# Mutating a minibinder against a Nitrospirota nucleotidyl transferase domain protein

The target was a polymerase nucleotidyl transferase domain-containing protein from Nitrospirota, and the sequence used may represent a single domain of it.

Target sequence: MAAEPILVRTFSDLITDFNRRSVAYALAGGWAYSALVEPRSTTDIDLLILLDPPSREQIQALVSSLFDSTIIHPNPMALQGISIWRIVGIRSGQEVVIDFLLADSAYLRTALERRHTVPFGALQVPMLSIEDLVILKMVAGRLQDRADLEKIRTRQTDVR

The starting binder had 64 residues, with two helices joined by a loop: SLRRFIEELEDLVRDLREEFEEFEEERGDGGINVERVRERLEEFIESLRELLEEADDDDDDDDR

Structure prediction before any mutation:
Amino acid sequence: MAAEPILVRTFSDLITDFNRRSVAYALAGGWAYSALVEPRSTTDIDLLILLDPPSREQIQALVSSLFDSTIIHPNPMALQGISIWRIVGIRSGQEVVIDFLLADSAYLRTALERRHTVPFGALQVPMLSIEDLVILKMVAGRLQDRADLEKIRTRQTDVR
Amino acid sequence: SLRRFIEELEDLVRDLREEFEEFEEERGDGGINVERVRERLEEFIESLRELLEEADDDDDDDDR
């Protein structure tokens, strides 16, 4: 399978920059699945992040060094009780999507506190626990999330 | 709606309870503690119930 060099480079730079700046975040979504379960391709970057209070200006400041330009919605979206702020960044003529899941509920803040650092290639990545990743995938309910959950369930069954 | 979503999650917790008994007998390759998933899902549902209580103050269910 061909590599996704702009997405991978953006991911690496994002993690490096956020770690250097001590941002309170944890990797979620397809990148977290790839790290904790099994490799698979993914199309965007999903992070659980604590911003207090969140603002579009803060989001812009977090990502502006990664992109030539950005499109950031004026407000976060609400999906199944989770607030998500999406960024579409242009880097070297290509689009990269980042979704910030805002840790704005008791559960999400506690899930962020449960994060642990794992090696992922040359990076040290704050990662959701596998159990919290499973819950966020259940809540999101997208086709890819359901496929990921079924694979996780099948692995548990196959071990028996 | 948020109410329907909560009901779906409550059904999921019930289904996981049945599967949890099966998974607790298995030693997976160290990936998932199913009882922990159930507990945390209940925490998430409670956060949603708080949102639903706020929405229900604005609803008029007597029209149905």

The site on the target was mainly helical. It included nonpolar residues (Ile130, Val134, Ile135, Met138, Val139 and, on a strand, Ile82), the Ser105 to Tyr107 segment, and charged residues such as Arg114, Glu131 and Arg153.

All structures were predicted, and effects on binding were computed from their interfaces rather than measured. Each round mutated the parent, meaning the best binder so far. The starting binder could not be placed reliably on the target.

## The second helix and the connecting loop

In round 1, grafting Arg27 to Tyr, Arg40 to Lys, Glu43 to His and Phe44 to Gly onto the starting binder loosened its predicted grip on the target. Neither design had a dependable pose, so no contacts could explain the difference. The mutations were discarded.

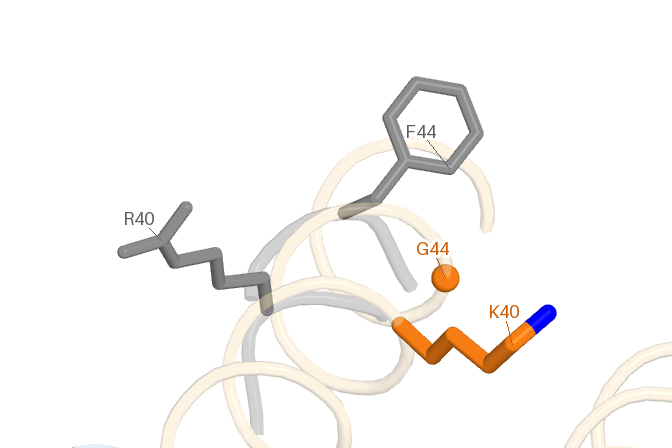
Arg40 to Lys and Phe44 to Gly, with the parent laid onto the new pose; old side chains are gray, new ones orange and target residues blue, though none is near enough to appear here. Throughout, dashed lines are the polar contacts of just the one model drawn; the text follows the consensus of the predictions, so the two can differ.

Round 2 examined Glu26 to Ser, Asp29 to Asn, Arg40 to Gly and Glu43 to Ala, and the result was a predicted gain in binding. The binder now had a defined position: Gly40 lay lightly against target Tyr107 and Ile135, Ala43 grazed target Tyr107, and Ser26 brushed target Gln156 and Val159. Asn29 had no consistent partner. Removing two long, charged side chains may have let the second helix approach the target, although no mutation was tested alone. This variant became the parent.

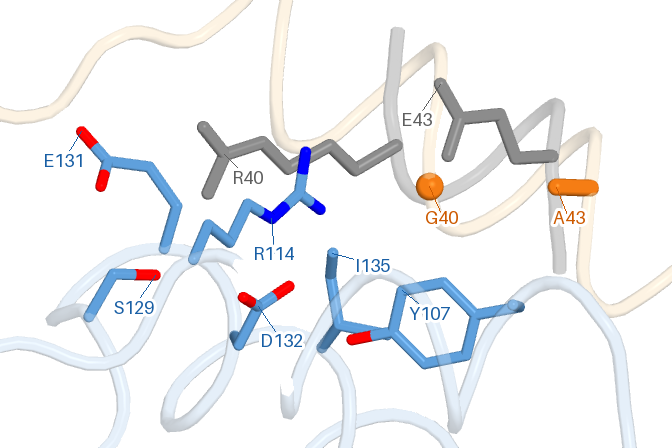
Arg40 to Gly and Glu43 to Ala, with target Tyr107, Arg114, Glu131 and Ile135.

In round 3, Leu41 to Pro and Phe44 to Leu were predicted to leave the binder holding the target far less tightly. In the parent, Leu41 rested on target Ile135, and Phe44 on target Gly81, Ile82, Tyr107 and Val139. The variant had no reliable placement and was dropped. Proline disrupts helices and leucine offers less surface than an aromatic ring, so either could have been responsible.

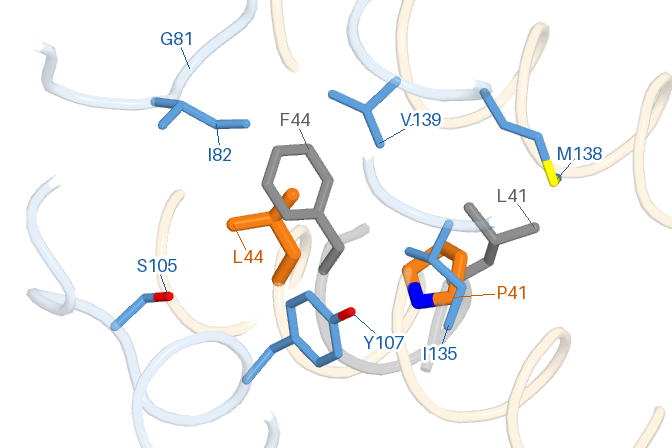
Phe44 to Leu and Leu41 to Pro, with target Ile82, Tyr107, Ile135 and Val139.

In the modelled complex, the round 4 combination of Phe5 to Tyr, Leu12 to Asp, Arg36 to Val and Leu41 to Phe was affinity-reducing. Tyr5 added hydrogen bonds to the target backbone at Gln80 and Val139, and Val36 removed a positive charge beside target Arg114. However, Asp12 gave up leucine's contact with target Met138, and Phe41 met that methionine instead of target Ile135. Val37 also lost target Val134, and Phe44 lost target Gly81. Disturbed nonpolar packing probably outweighed the polar gains, and the parent was kept.

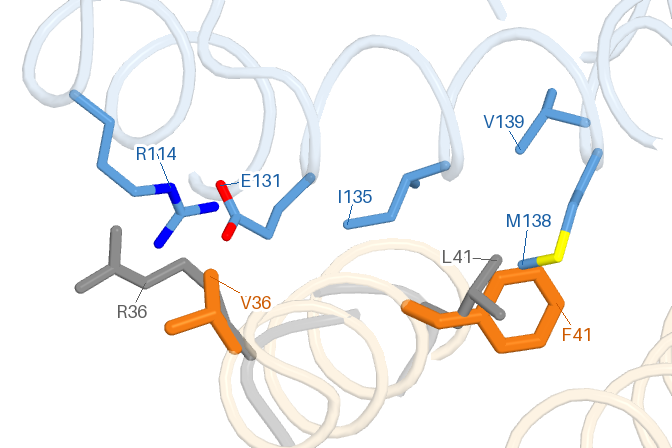
Arg36 to Val and Leu41 to Phe, with target Arg114, Glu131, Ile135 and Met138.

Introduced in round 5, Phe5 to Ser and Val37 to Lys severely compromised predicted affinity. Phe5 had leaned on target Gln80, while Val37 had nestled among target Glu131, Val134 and Met138. The variant could not be positioned with confidence and was rejected. A long, charged lysine may have fitted poorly on that largely nonpolar surface, despite the nearby glutamate.

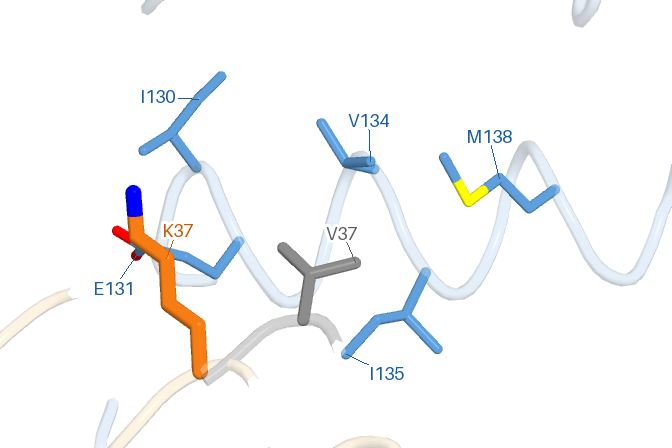
Val37 to Lys, laid onto the parent's pose, with target Glu131, Val134 and Met138.

In round 6, adding Ser26 to Glu and Gly40 to Ala greatly weakened the parent's modelled grip. Both original residues had made only light contact, yet the pose became uncertain. Glycine may have been useful for the room it left beside target Tyr107 and Ile135, though an effect of Glu26 could not be excluded. Neither mutation was retained.

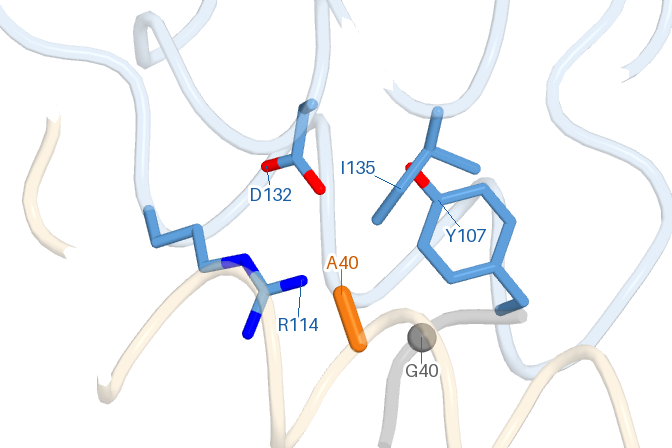
Gly40 to Ala, laid onto the parent's pose, with target Tyr107, Asp132 and Ile135.

## The edges and center of the helical face

Round 7 tested Phe5 to Glu and Phe20 to Gln, and computed binding showed a loss relative to the parent. Phe5 had contacted target Gln80 and Phe20 had skimmed target Met138, whereas neither polar replacement found a lasting partner. Phe44 also lost target Gly81. The first helix's aromatic rings may have supported the interface or the binder's own fold, and both stayed.

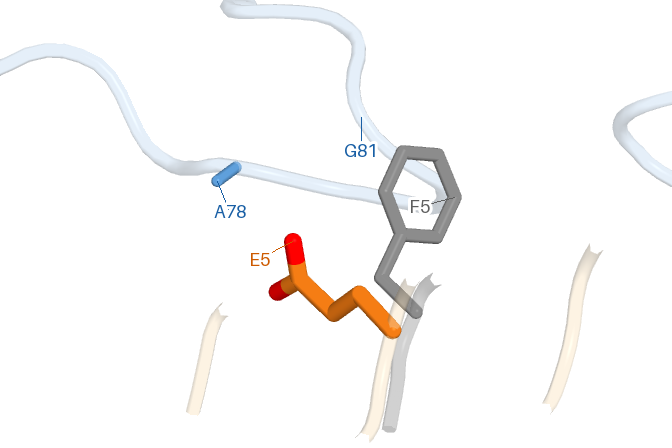
Phe5 to Glu, with the parent laid onto the new pose, beside target Ala78 and Gly81.

In round 8, Gly31 to Glu and Ser47 to Asp were predicted to make the binder hold the target more tightly. Ser47 had only grazed target Ser105. Asp47 hydrogen-bonded to that serine, packed against it and target Ala106, and accepted hydrogen bonds from the target backbone at Ala106 and Tyr107. A carboxylate suits the exposed amide groups at the start of a helix, which plausibly explains the gain. Glu31, like the glycine before it, made only glancing contacts. Both mutations were carried forward.

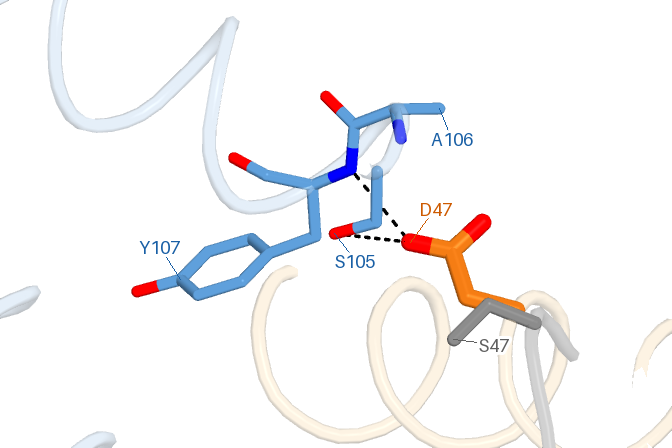
Ser47 to Asp, with target Ser105, Ala106 and Tyr107.

For the predicted complex, Gly40 to Asp with Phe44 to Tyr in round 9 was a strongly affinity-reducing change. No trustworthy pose remained. Aspartate would put bulk and charge where Gly40 had approached target Tyr107 and Ile135, and tyrosine would bring a hydroxyl toward nonpolar target Ile82 and Val139. Either might have been costly, and the parent stood.

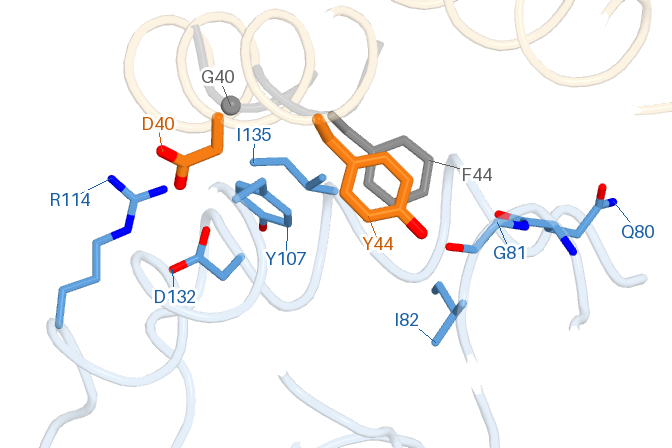
Phe44 to Tyr and Gly40 to Asp, laid onto the parent's pose, with target Ile82, Tyr107, Asp132 and Ile135.

Introduced in round 10, Phe23 to Tyr and Arg36 to Asn roughly conserved predicted affinity. Tyr23 reached target Thr157, where Phe23 had lacked a stable contact. Asn36 stayed against target Glu131 while removing the like charge near target Arg114. Glu31 gained a backbone hydrogen bond to target Gln156, but Asn33 lost its packing with target Glu131, and Leu41 with target Ile135 and Met138. These effects may have cancelled, and the variant was not adopted.

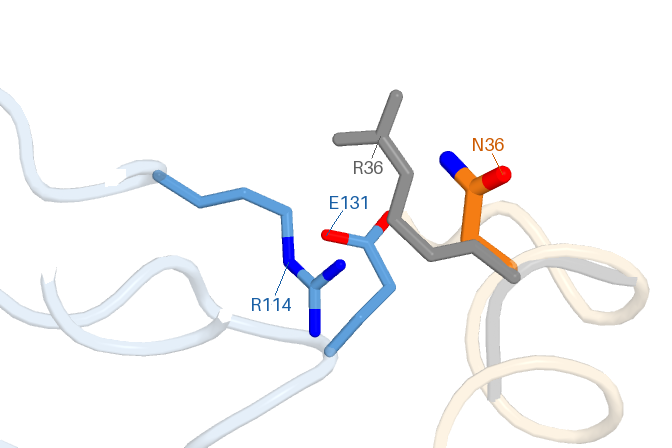
Arg36 to Asn, with target Arg114 and Glu131.

In round 11, grafting Phe5 to Gln and Asn29 to Asp onto the parent left its computed grip about the same. Position 5 lost target Gln80 and Val139, position 29 lost its faint contacts, and Val37 lost target Met138. In apparent compensation, Leu16 and Glu19 met that methionine and Glu22 reached target Arg153. Phe5 thus seemed dispensable, although the parent was kept.

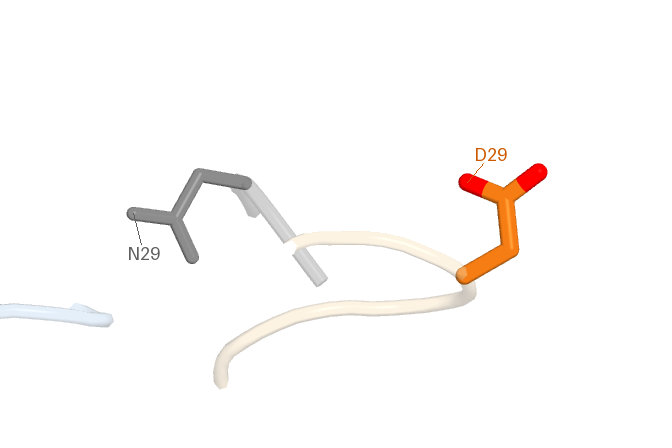
Asn29 to Asp, with the parent laid onto the new pose and no target residue near enough to draw.

Round 12 examined Val37 to Tyr, Leu41 to Phe, Ala43 to Gly and Leu48 to Phe, and found a large loss in predicted binding. In the parent, Val37 and Leu41 together covered target Val134, Ile135 and Met138, Ala43 sat against target Tyr107, and Leu48 brushed target Gly81. The variant lacked a credible pose and was discarded. The new rings may have crowded the interface, while glycine may have destabilized the helix.

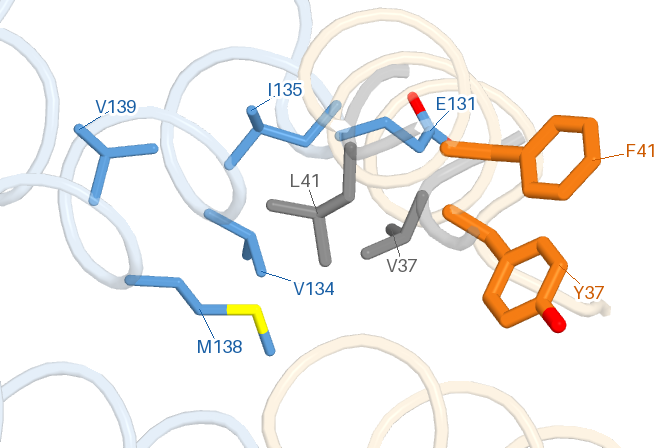
Leu41 to Phe and Val37 to Tyr, laid onto the parent's pose, with target Val134, Ile135 and Met138.

In round 13, Ser26 to Asp and Asp47 to Trp were predicted to leave the binder much more weakly bound. Ser26 had no regular partner in this parent, but Asp47 held the hydrogen bonds to target Ser105, Ala106 and Tyr107. A tryptophan side chain cannot accept those bonds, which probably contributed to the loss of a defined pose. The parent was unchanged.

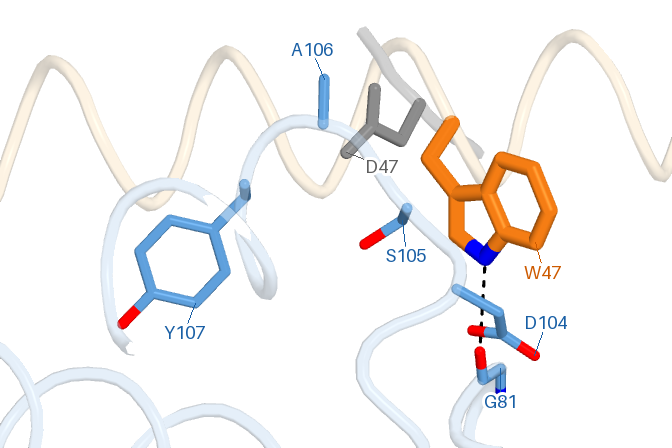
Asp47 to Trp, with target Asp104, Ser105, Ala106 and Tyr107.

## The loop and its flanking helices

In the modelled complex of round 14, Phe23 to Tyr with Asn33 to Tyr sharply reduced affinity. Asn33 had engaged target Glu131 through packing and a backbone hydrogen bond, and the variant could not be placed reliably. Because Tyr23 had been tolerated in round 10, a bulky ring at position 33 was the likelier cause. Both mutations were dropped.

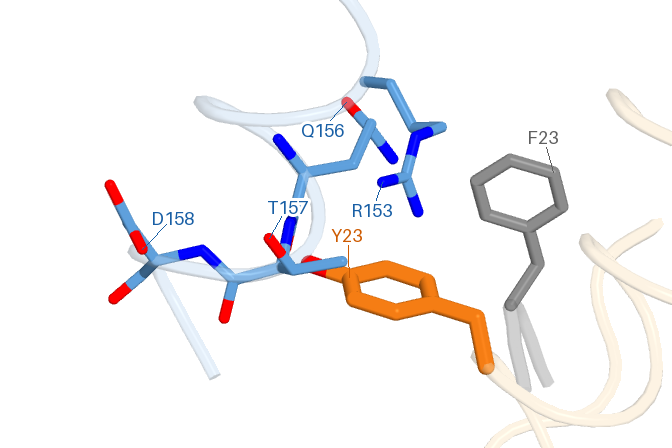
Phe23 to Tyr, laid onto the parent's pose, with target Arg153, Gln156 and Thr157.

Introduced together in round 15, Glu22 to Ala, Gly40 to Ser, Leu41 to Met and Phe44 to Ile gave a much lower predicted affinity. Glu22 had been free of stable contacts, but the other positions faced target Ile82, Tyr107, Ile135, Met138 and Val139. The pose became uncertain although positions 41 and 44 stayed hydrophobic, suggesting that size and shape mattered along this stretch. The variant was rejected.

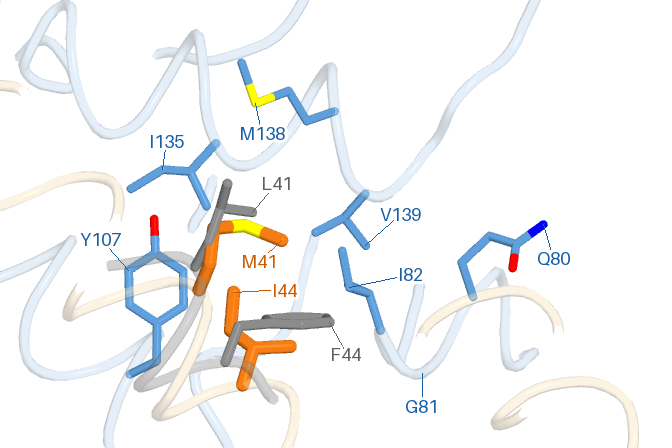
Phe44 to Ile and Leu41 to Met, with target Ile82, Tyr107, Ile135 and Met138.

In round 16, placing Phe23 to Tyr and Val37 to Ala on the parent greatly loosened its predicted hold. No dependable pose emerged, and the parent was retained. Alanine was probably too short to replace valine against target Glu131, Val134 and Met138. With the earlier lysine and tyrosine variants, this suggested a narrow size preference at position 37, although it was never mutated alone.

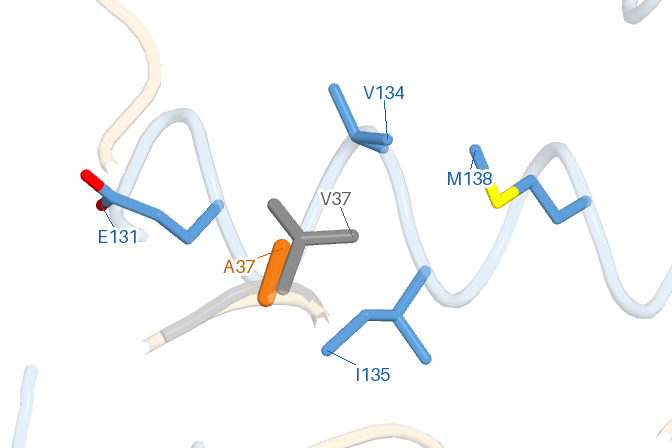
Val37 to Ala, with target Glu131, Val134, Ile135 and Met138.

Round 17 assessed Ser26 to Met, Ile32 to Glu, Asn33 to Ser and Arg36 to Val, and computed binding fell far below the parent's. Ile32 had lain against target Ile130, Ile152 and Gln156, while Asn33 and Arg36 had both contacted target Glu131. The variant had no convincing placement and was set aside. Glu32 would bring a charge to a mostly nonpolar patch near that acidic target residue, one of several possible causes.

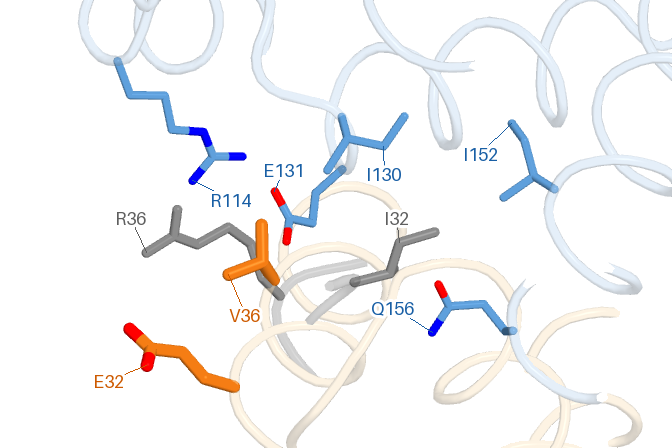
Arg36 to Val and Ile32 to Glu, laid onto the parent's pose, with target Arg114, Ile130, Glu131 and Ile152.

In round 18, Val13 to Ile, Ser26 to Glu, Ile32 to Val and Asp62 to Ala were predicted to leave binding about as tight as before. Positions 13, 26 and 62 had no persistent contacts in either design. Val32 kept target Ile130 and Gln156, adding a backbone hydrogen bond to the latter, but lost target Ile152. Arg36 stopped packing against target Arg114, and Leu41 against target Met138. The parent was kept, but the tolerance of Glu26 pointed to Ala40 as the likelier problem in round 6.

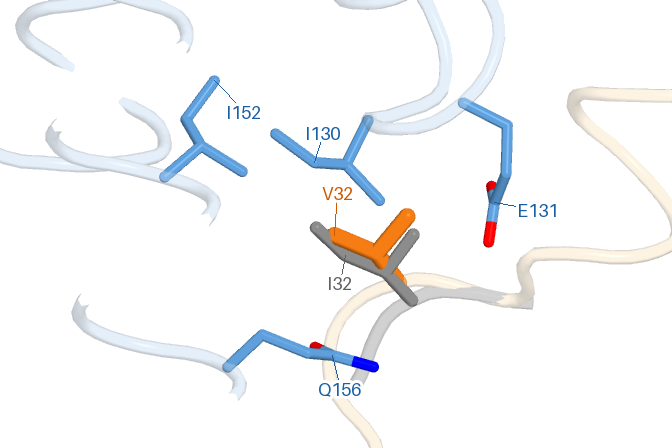
Ile32 to Val, with target Ile130, Glu131, Ile152 and Gln156.

For the predicted complex, Gly28 to Arg with Ile32 to Val in round 19 was strongly affinity-enhancing. Gly28 had lacked a partner, whereas Arg28 formed a backbone-to-backbone hydrogen bond with target Arg153 and rested on target Thr154. Val32 only skimmed target Ile130, Glu131 and Ile152. The binder also shifted: Leu16 settled onto target Met138 and Val139, and Leu12 left that methionine to replace Phe5 at target Gln80. Val37 lost the methionine too. Since Val32 had been part of a neutral variant in round 18, Arg28 probably drove the gain, perhaps by restricting a flexible loop. Both mutations were kept.

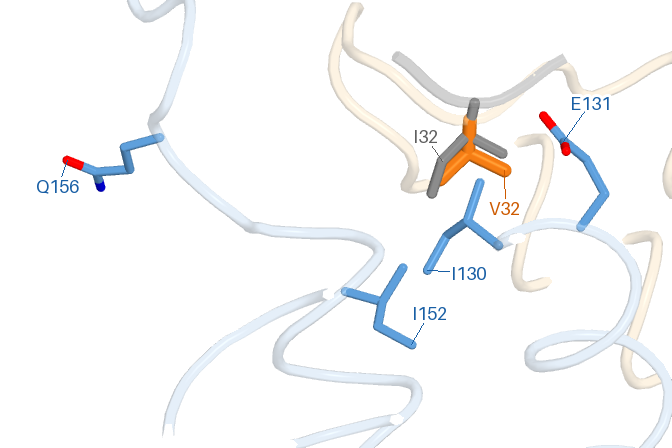
Ile32 to Val, shown among target Ile130, Glu131, Ile152 and Gln156.

## The whole interface

The round 19 variant was the best design overall: SLRRFIEELEDLVRDLREEFEEFEESRRNGEVNVERVREGLEAFIEDLRELLEEADDDDDDDDR

It carried Glu26 to Ser, Gly28 to Arg, Asp29 to Asn, Gly31 to Glu, Ile32 to Val, Arg40 to Gly, Glu43 to Ala and Ser47 to Asp. Its interface was modelled with confidence, and its predicted binding was far better than that of the starting binder.

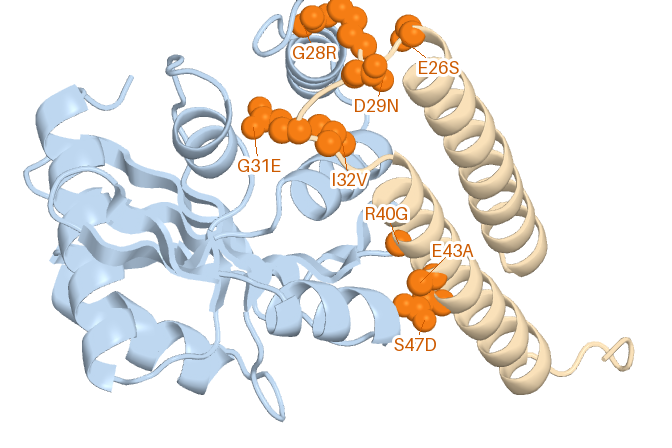
The whole final complex, with the target pale blue, the binder pale orange and side chains that differ from the start as orange spheres.

The predictions favored a closely fitted second helix, with Phe44 against target Ile82, Tyr107 and Val139, a compact Val37 against target Glu131 and Val134, and small residues, Gly40 and Ala43, near target Tyr107. At position 47 they favored a carboxylate that could hydrogen-bond to target Ser105 and the adjoining backbone.

In the best model, the first helix covered target Val134, Met138 and Val139 with Leu16, Glu19 and Phe23. Target Arg153 formed a salt bridge with binder Glu22 and hydrogen bonds with binder Ser26 and the Arg28 backbone. Elsewhere in the loop, the favored designs kept a branched nonpolar residue at position 32 and Asn33 beside target Glu131.

Mutations were always tested in groups, so individual preferences remain inferences. Within that limit, the predictions argued against anything larger than glycine at position 40, proline at 41, a charge at 32, a bulky ring at 33, and replacement of Val37, Phe44 or Asp47.